The target was the putative universal stress protein SH1215 from Styela clava: MAEYTELENQEEDGGLRIMVCVDGSNHADAAFDFYVGNFHRPENRVIFIHVANLIMPSNIYTGGMGVMIPSGPSQDDVQKERKRVKELKEKYHEKCMQMGVKKHEFVAFMEGDHGLGATIVDAAKKRSVNTIVCGCRGLGAIRRTILGSVSDYVLHHSHVPTLICPKKSRN

The starting nanobody, numbered sequentially like the target, was: QVQLVESGGGLVQPGRSLRLSCAASGYDYPIYYMAWYRQAPGKQRELVASITNIGNTNYADSVKGRFTISRDNGKNTVYLQMNSLKPEDTAVYYCNVGFNSYWGQGTQVTVSS

Folding the sequences together gives this model.
Amino acid sequence: MAEYTELENQEEDGGLRIMVCVDGSNHADAAFDFYVGNFHRPENRVIFIHVANLIMPSNIYTGGMGVMIPSGPSQDDVQKERKRVKELKEKYHEKCMQMGVKKHEFVAFMEGDHGLGATIVDAAKKRSVNTIVCGCRGLGAIRRTILGSVSDYVLHHSHVPTLICPKKSRN
Amino acid sequence: QVQLVESGGGLVQPGRSLRLSCAASGYDYPIYYMAWYRQAPGKQRELVASITNIGNTNYADSVKGRFTISRDNGKNTVYLQMNSLKPEDTAVYYCNVGFNSYWGQGTQVTVSS
């Protein structure tokens, strides 16, 4: 009873803002699963970020006239990417509902001039993110460093704590 | 091979209690997420309760205050304590591990009025 009155206190703003990088890969899924299983608190807000390779200008804010639709075949690529983004958003929403992650949002960005990692870092900074969660990207039979190029960039440039998850571990 | 062994179902009168158990074996890594789902005849499977590795729980509104999920990480076992059972709780209850990756065979819970 009195607990709800105490929710007016700004101290409940102590939840962390956690950005989770998602791309539809099993590495991204594993990173989110690991975060939720081991670190998530109900007061935290999860911000999923996907950086889309979109050719068109942003058309989500253009009201009724809307879309500057390019002529020709590139429209198929835009439609495929929009469908992929929608499916990804729905997937992570369902995971959040199953896991009890009630505070969540999903943002998608077009890759900026400086690449995917820089786009993620800029988005995290603008959104006052406390921690970034990324998967470690593996290339199957081809062995690279333990970090993919995006994870490596984010780790070196984000200026916030970054959790980088390898493939699902044994034990 | 991951194996899930469910137990504890049965026939009970309304208002009584049951405790379901699901033991997971053959898992090569920590189980971050365990859950109970249920499916009544003619209805879709629905989440009943879930629990994470660190004990965060989530409950369907229809069971809050009556059901309690818990886990024993040392045994890789998840439990569902079901109190104040109602006829509406009649369903096959399924154990789920790994965010829909592995499912048990189900255990019948029948609450007869």
């Amino acid at each position: 009873m009195a607990e709800y009155t105490e929710l007016e206190n700004q101290e409940e703003d102590g939840g962390l803002r956690i950005m989770v990088c998602v791309d539809g890969s099993n590495h991204a899924d594993a990173a989110f699963d690991f975060y939720v299983g081991n670190f998530h608190r109900p007061e935290n807000r999860v911000i999923f970020i996907h950086v889309a390779n979109l050719i068109m200008p942003s058309n989500i804010y253009t009201g009724g006239m809307g879309v500057m639709i390019p002529s020709g075949p590139s429209q198929d690529d835009v439609q495929k990417e929009r469908k992929r983004v929608k499916e990804l958003k729905e997937k992570y929403h369902e995971k959040c509902m199953q896991m009890g992650v009630k505070k969540h949002e999903f943002v998608a960005f077009m890759e900026g001039d400086h690449g995917l990692g820089a786009t993620i870092v800029d988005a995290a900074k603008k959104r006052s993110v406390n921690t970034i969660v990324c998967g470690c990207r593996g290339l199957g039979a081809i062995r690279r460093t333990i970090l993919g190029s995006v994870s490596d960039y984010v780790l070196h440039h984000s200026h916030v704590p970054t959790l980088i998850c390898p493939k699902k571990s044994r034990n | 091979q991951v194996q899930l062994v469910e137990s504890g179902g049965g026939l009970v009168q309304p208002g009584r209690s049951l405790r379901l158990s699901c033991a997971a074996s053959g898992y090569d890594y920590p189980i971050y997420y365990m859950a109970w789902y249920r499916q009544a005849p003619g209805k879709q499977r629905e989440l009943v309760a879930s629990i994470t590795n660190i004990g965060n729980t989530n409950y369907a509104d229809s069971v809050k205050g009556r059901f309690t999920i818990s886990r024993d990480n040392g045994k890789n076992t998840v439990y569902l304590q079901m109190n104040s059972l109602k006829p509406e709780d009649t369903a096959v209850y399924y154990c789920n591990v790994g965010f829909n990756s592995y499912w048990g065979q189900g255990t019948q819970v029948t609450v007869s009025s």

Every structure and binding outcome here was computed, with no experimental measurement behind it.

The first variant changed the binder's Ile54 to Val, in CDR2. What Ile54 touched was unknown, because the starting design could not be placed reliably on the target. On this prediction, the mutation would weaken binding. The variant had no dependable placement either, so contacts offered no explanation. The starting design remained the parent, the best design so far and the base for the next mutation.

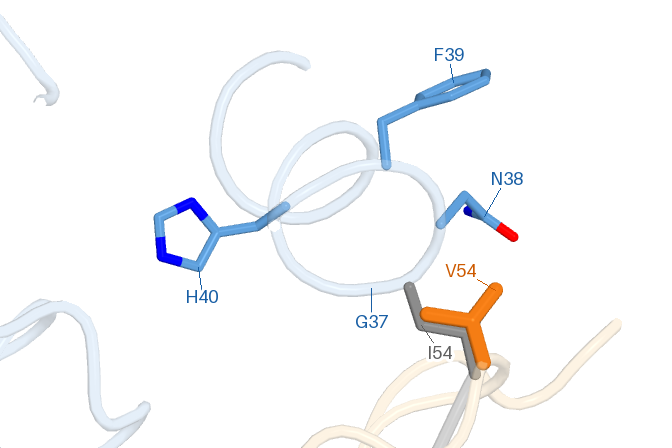
Ile54 to Val, with the old side chain gray, the new one orange, and target residues Gly37, Asn38, Phe39 and His40 blue. Throughout, dashed lines are the polar contacts of just the one model drawn; the text counts only contacts that most of the models share.

Next came Asn100 to Arg, in CDR3, again with no known partners. Compared with the parent, its predicted binding was judged worse. The mutation added length and positive charge, but where these ended up was uncertain.

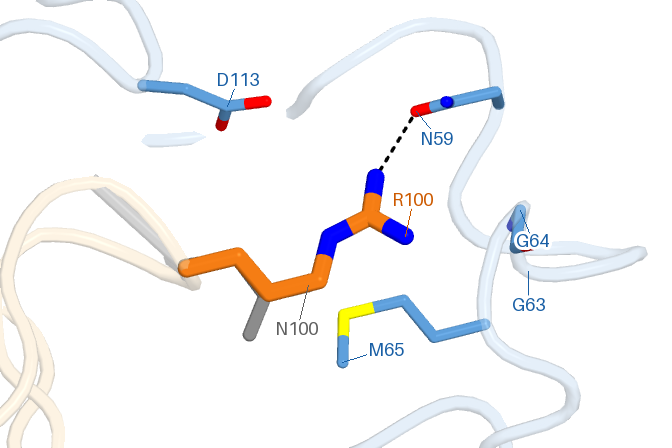
Asn100 to Arg with the target's Asn59, Met65 and Asp113, the parent overlaid on the variant's pose.

Another variant changed the same Asn100 to Gly. It was expected to be a worse binder than the parent, and its position stayed unresolved. Neither enlarging nor removing this side chain had helped.

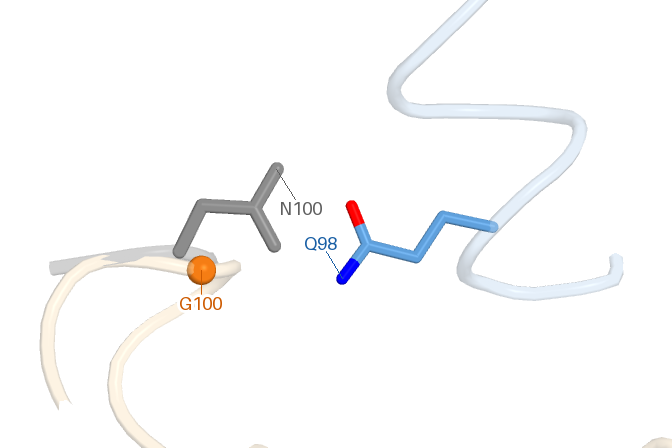
Asn100 to Gly with the target's Gln98.

Three CDR2 mutations then came together: Ser50 to Thr, Thr52 to Tyr and Asn58 to Gln. By the prediction, they would make binding weaker. All three added bulk, but without a trustworthy complex no clash could be identified.

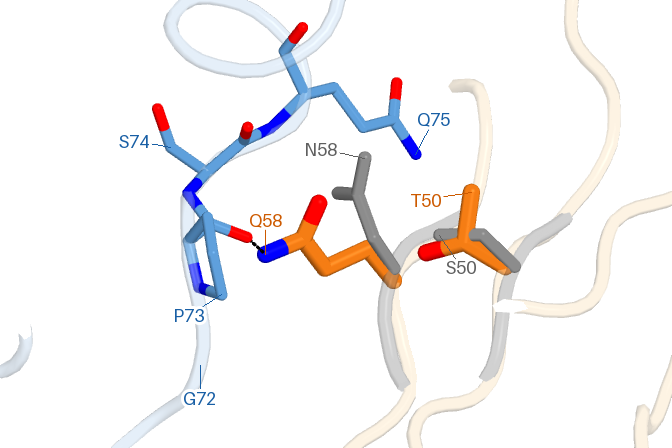
Asn58 to Gln and Ser50 to Thr with target residues Gly72 through Gln75, the parent overlaid on the variant's pose.

The following variant combined Asp28 to Glu and Tyr32 to Phe in CDR1 with Phe99 to Leu in CDR3. Set against the parent, its modelled binding came out worse. The contacts remained unknown, and no single mutation could be blamed.

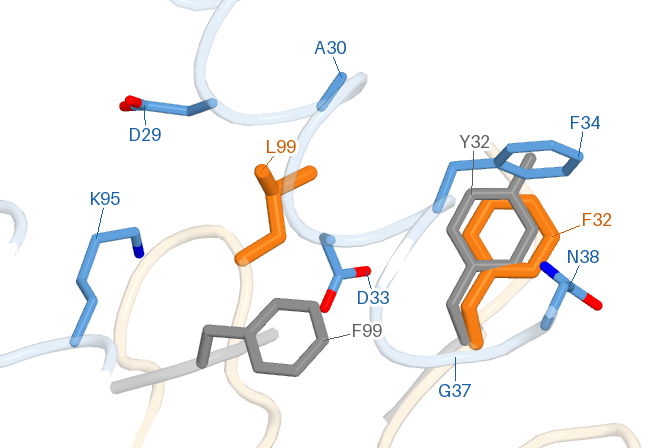
Phe99 to Leu and Tyr32 to Phe with the target's Asp33, Phe34, Asn38 and Lys95, the parent overlaid on the variant's pose.

Thr52 to Leu replaced a small polar CDR2 residue with a larger hydrophobic one. This variant was predicted to bind less well than the parent, and its placement was too uncertain to suggest why.

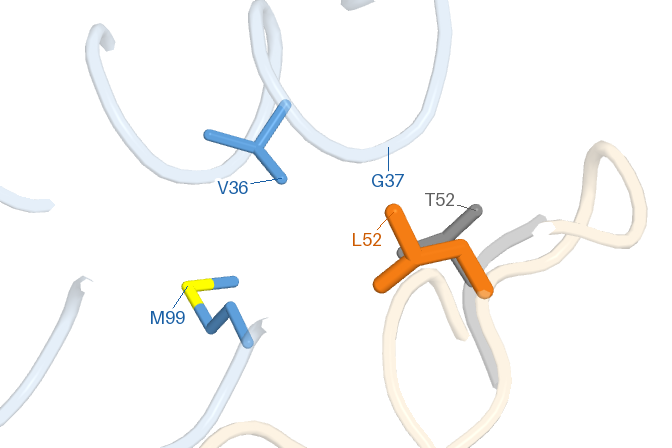
Thr52 to Leu with the target's Val36, Gly37 and Met99.

Asn58 to Trp in CDR2 was then paired with Phe99 to Tyr in CDR3. As computed, the pair would reduce binding. Neither the new ring nor the added hydroxyl could be assigned a partner.

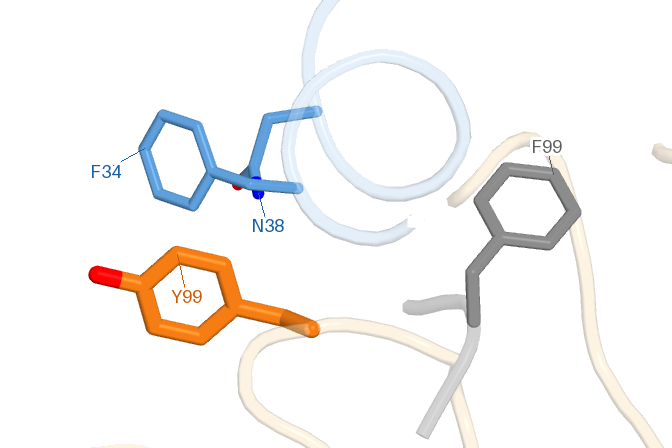
Phe99 to Tyr with the target's Phe34 and Asn38, the parent overlaid on the variant's pose.

Then came Asp28 to Asn and Tyr32 to Phe in CDR1, with Asn56 to Gln in CDR2. Against the parent, predicted binding was judged worse, again without interpretable contacts.

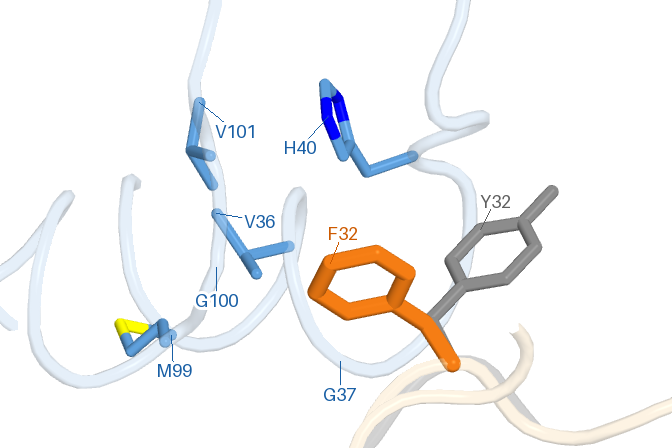
Tyr32 to Phe with the target's Val36, Gly37, His40 and Met99, the parent overlaid on the variant's pose.

Tyr29 to His changed a CDR1 residue whose partners were likewise unknown. The variant was predicted to be a better binder than the parent. The nanobody could now be placed, with His29 resting against the target's Lys168. The smaller ring may have fitted more easily there, although that contact hardly explained the whole arrangement. This variant became the parent.

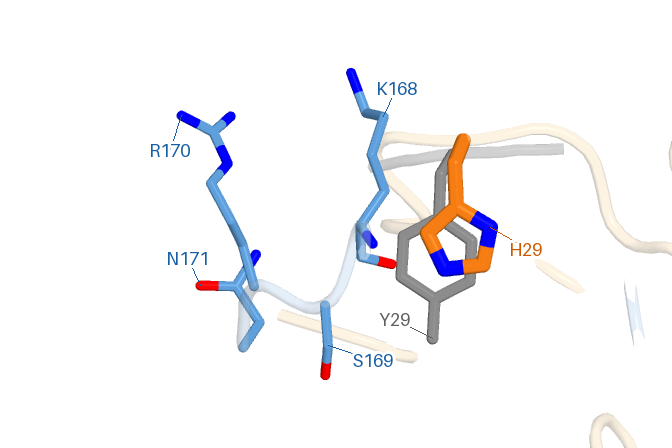
Tyr29 to His with target residues Lys168 through Asn171.

Asn53 to Gly altered a CDR2 residue that hydrogen-bonded to the target's Asn38. On this prediction, binding would be weaker. The placement became uncertain again, plausibly because glycine offered no side chain for that bond and made the loop more flexible.

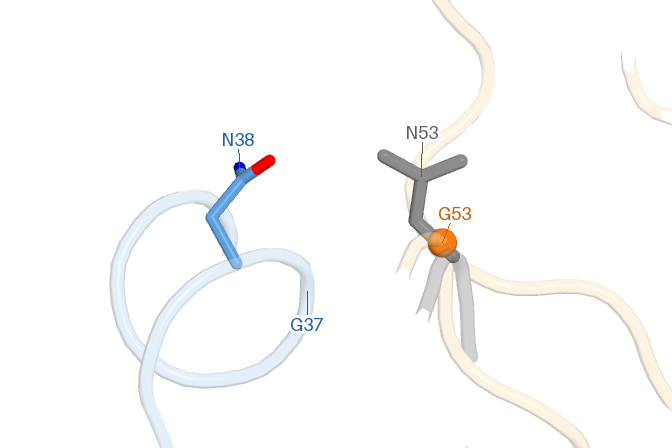
Asn53 to Gly with the target's Gly37 and Asn38.

Phe99 to Gly changed the CDR3 residue that lay against Lys95, Gln98 and Met99 on a target helix. Its computed binding was judged far worse than the parent's, and no reliable complex emerged. The ring had probably covered the nonpolar parts of those side chains, which glycine could not do.

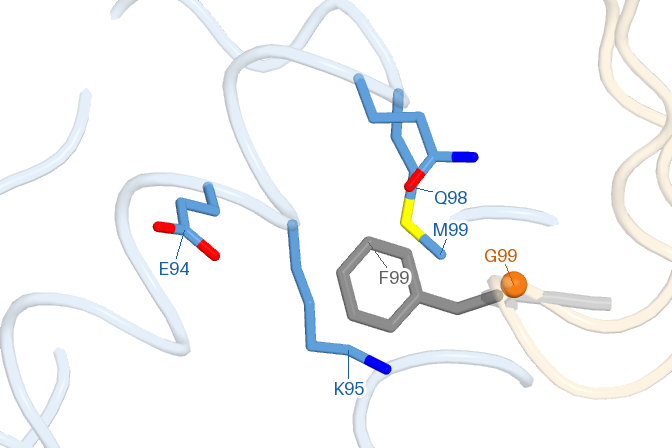
Phe99 to Gly with the target's Lys95, Gln98 and Met99, the variant overlaid on the parent's pose.

Asp28 to Tyr followed, in CDR1, where the aspartate touched the target's Arg170 and formed a salt bridge with it. The variant was expected to bind far worse than the parent. Its contacts could not be established, but losing the negative charge opposite the arginine was a likely cause.

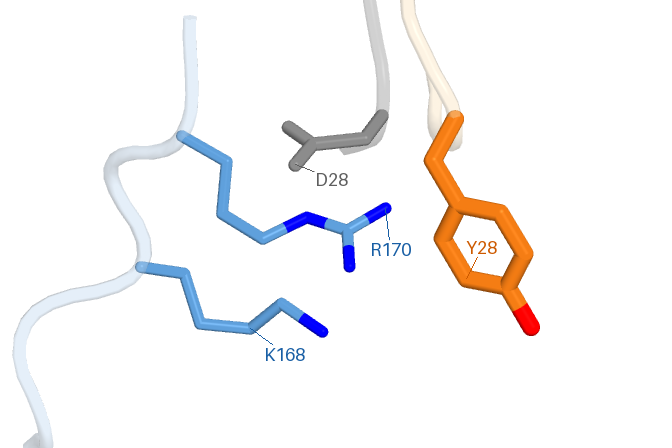
Asp28 to Tyr with the target's Lys168 and Arg170, the variant overlaid on the parent's pose.

Asn58 to Ile replaced a CDR2 residue that hydrogen-bonded to the target backbone at Met97 and sat against Gly100. According to the prediction, this would make binding far weaker. The binder lost its defined position, perhaps because a branched, nonpolar side chain could not supply that bond.

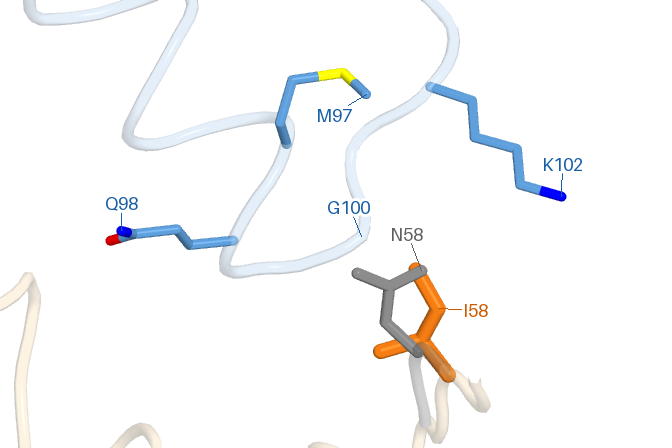
Asn58 to Ile with the target's Met97, Gln98, Gly100 and Lys102.

The next variant joined Asn53 to Arg in CDR2 with Tyr102 to Phe in CDR3. Asn53 bonded to the target's Asn38, while Tyr102 only grazed its Asn171. Compared with the parent, predicted binding was judged far better. Arg53 kept a hydrogen bond to Asn38 and added one from its own backbone to that of the target's Gly37, whereas Phe102 had no consistent partner. Backbone pairing may have seated CDR2 more firmly, but neither mutation was tried alone, so neither could take the credit. Both were carried forward.

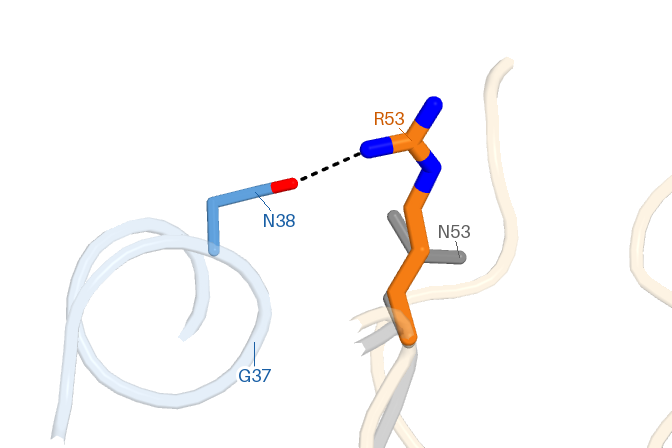
Asn53 to Arg with the target's Gly37 and Asn38.

Asp28 to Ser in CDR1 came with Ser50 to Tyr in CDR2. In this parent, Asp28 merely brushed the target's Ser169 and Arg170, and Ser50 hydrogen-bonded to the target backbone at Gln98. The variant was modelled as a far worse binder, with no dependable placement. Tyrosine may have been too large for the serine's spot, though removing the charge could also have mattered.

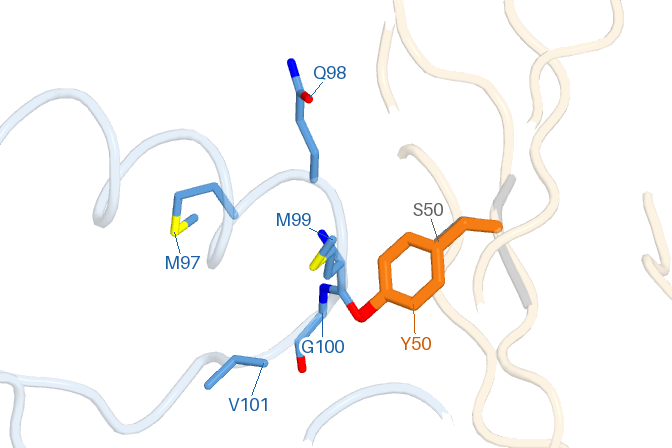
Ser50 to Tyr with target residues Met97 through Val101, the variant overlaid on the parent's pose.

Thr52 to Leu was then tried in the current parent, where the threonine lay against the target's Gly37. On this prediction, it would weaken binding. Leu52 reached the target's Val36 and Met99, while the binder's Tyr32 gained contact with Gly37 and its Ile54 traded Phe39 for His40. The binder's Tyr33, however, lost both its packing and its hydrogen bond at the target's Gln98. The extra bulk seemed to shift its neighbours, costing more than the new contacts returned.

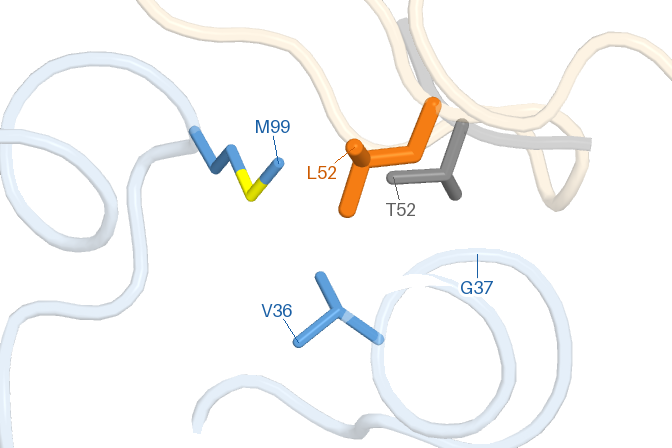
Thr52 to Leu with the target's Val36, Gly37 and Met99.

Another variant combined Tyr32 to Asp and Tyr33 to Leu in CDR1 with Phe99 to Leu in CDR3. Tyr32 rested on the target's Phe34 and Asn38. Tyr33 touched the target's Gln98 and Met99 and bonded to the Gln98 backbone, while Phe99 covered those two residues and Lys95. Set against the parent, the variant's predicted binding was judged better. Asp32 hydrogen-bonded to Asn38, Leu33 nestled against the target's Asp33, Val36 and Met99, and Leu99 kept the phenylalanine's partners. The binder's Ser50 and Asn58 also gained contact with Met99. Closer packing around that methionine, together with the new polar bond, may have outweighed the lost tyrosine contacts, though the individual effects could not be separated. All three mutations were kept.

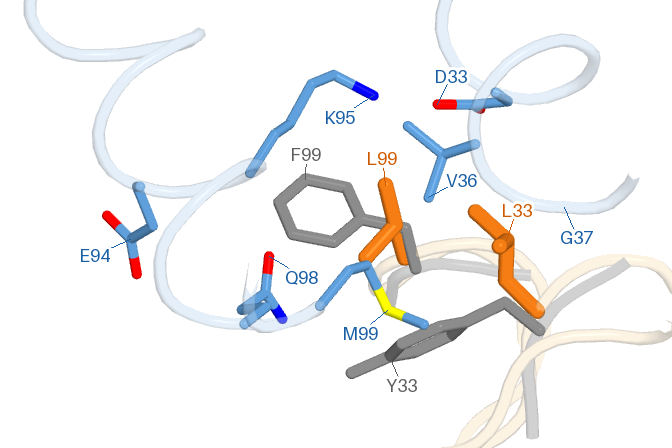
Phe99 to Leu and Tyr33 to Leu with the target's Asp33, Val36, Lys95, Gln98 and Met99.

That variant was the best overall, carrying Tyr29 to His, Tyr32 to Asp, Tyr33 to Leu, Asn53 to Arg, Phe99 to Leu and Tyr102 to Phe. It was predicted to bind far better than the starting design, with moderate confidence in the modelled interface.

Its sequence was: QVQLVESGGGLVQPGRSLRLSCAASGYDHPIDLMAWYRQAPGKQRELVASITRIGNTNYADSVKGRFTISRDNGKNTVYLQMNSLKPEDTAVYYCNVGLNSFWGQGTQVTVSS

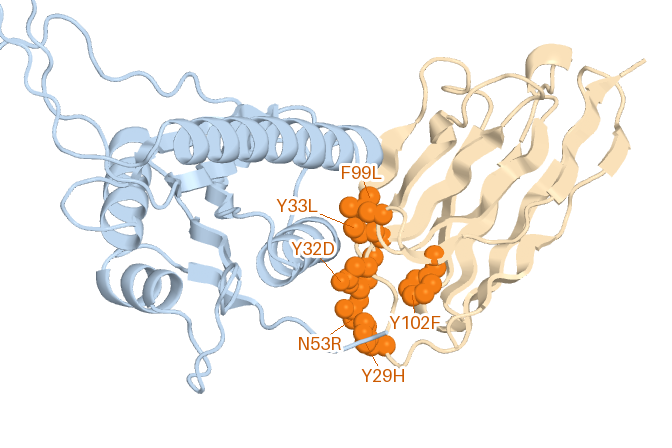
The whole final complex, with the target pale blue, the binder pale orange, and side chains that differ from the start as orange spheres.

Taken together, the predictions favored a binder that gripped two target stretches, Asp33 through His40 and Lys95 through Gly100, with hydrophobic packing supported by hydrogen bonds. The binder's Leu33 and Leu99 supplied packing around the target's Met99. Position 99 appeared to need a substantial nonpolar side chain, with phenylalanine or leucine serving.

In CDR2, the predictions favored compact polar residues: Ser50 and Asn58 bonding to the target backbone around Met97 and Gln98, and Thr52 fitting against Val36 and Gly37. The binder's Arg53 and Ile54 paired their backbones with Gly37, its Asn56 bonded to the His40 backbone, and its Asp32 and Arg53 gave Asn38 polar partners. Framework residues Tyr37 and Leu47, never varied, also met the target's Gln98.

At the edge, the binder's Phe102 ended up against the target's Arg170, and His29 was favored although its Lys168 contact did not persist in the final interface. The binder's Lys64 sat near the target's Lys102, a possible repulsion left untested. The predictions argued against glycine at binder positions 53 and 99, extra bulk at 52 and probably 50, and the replacements tried for Asp28, Asn58 and Asn100.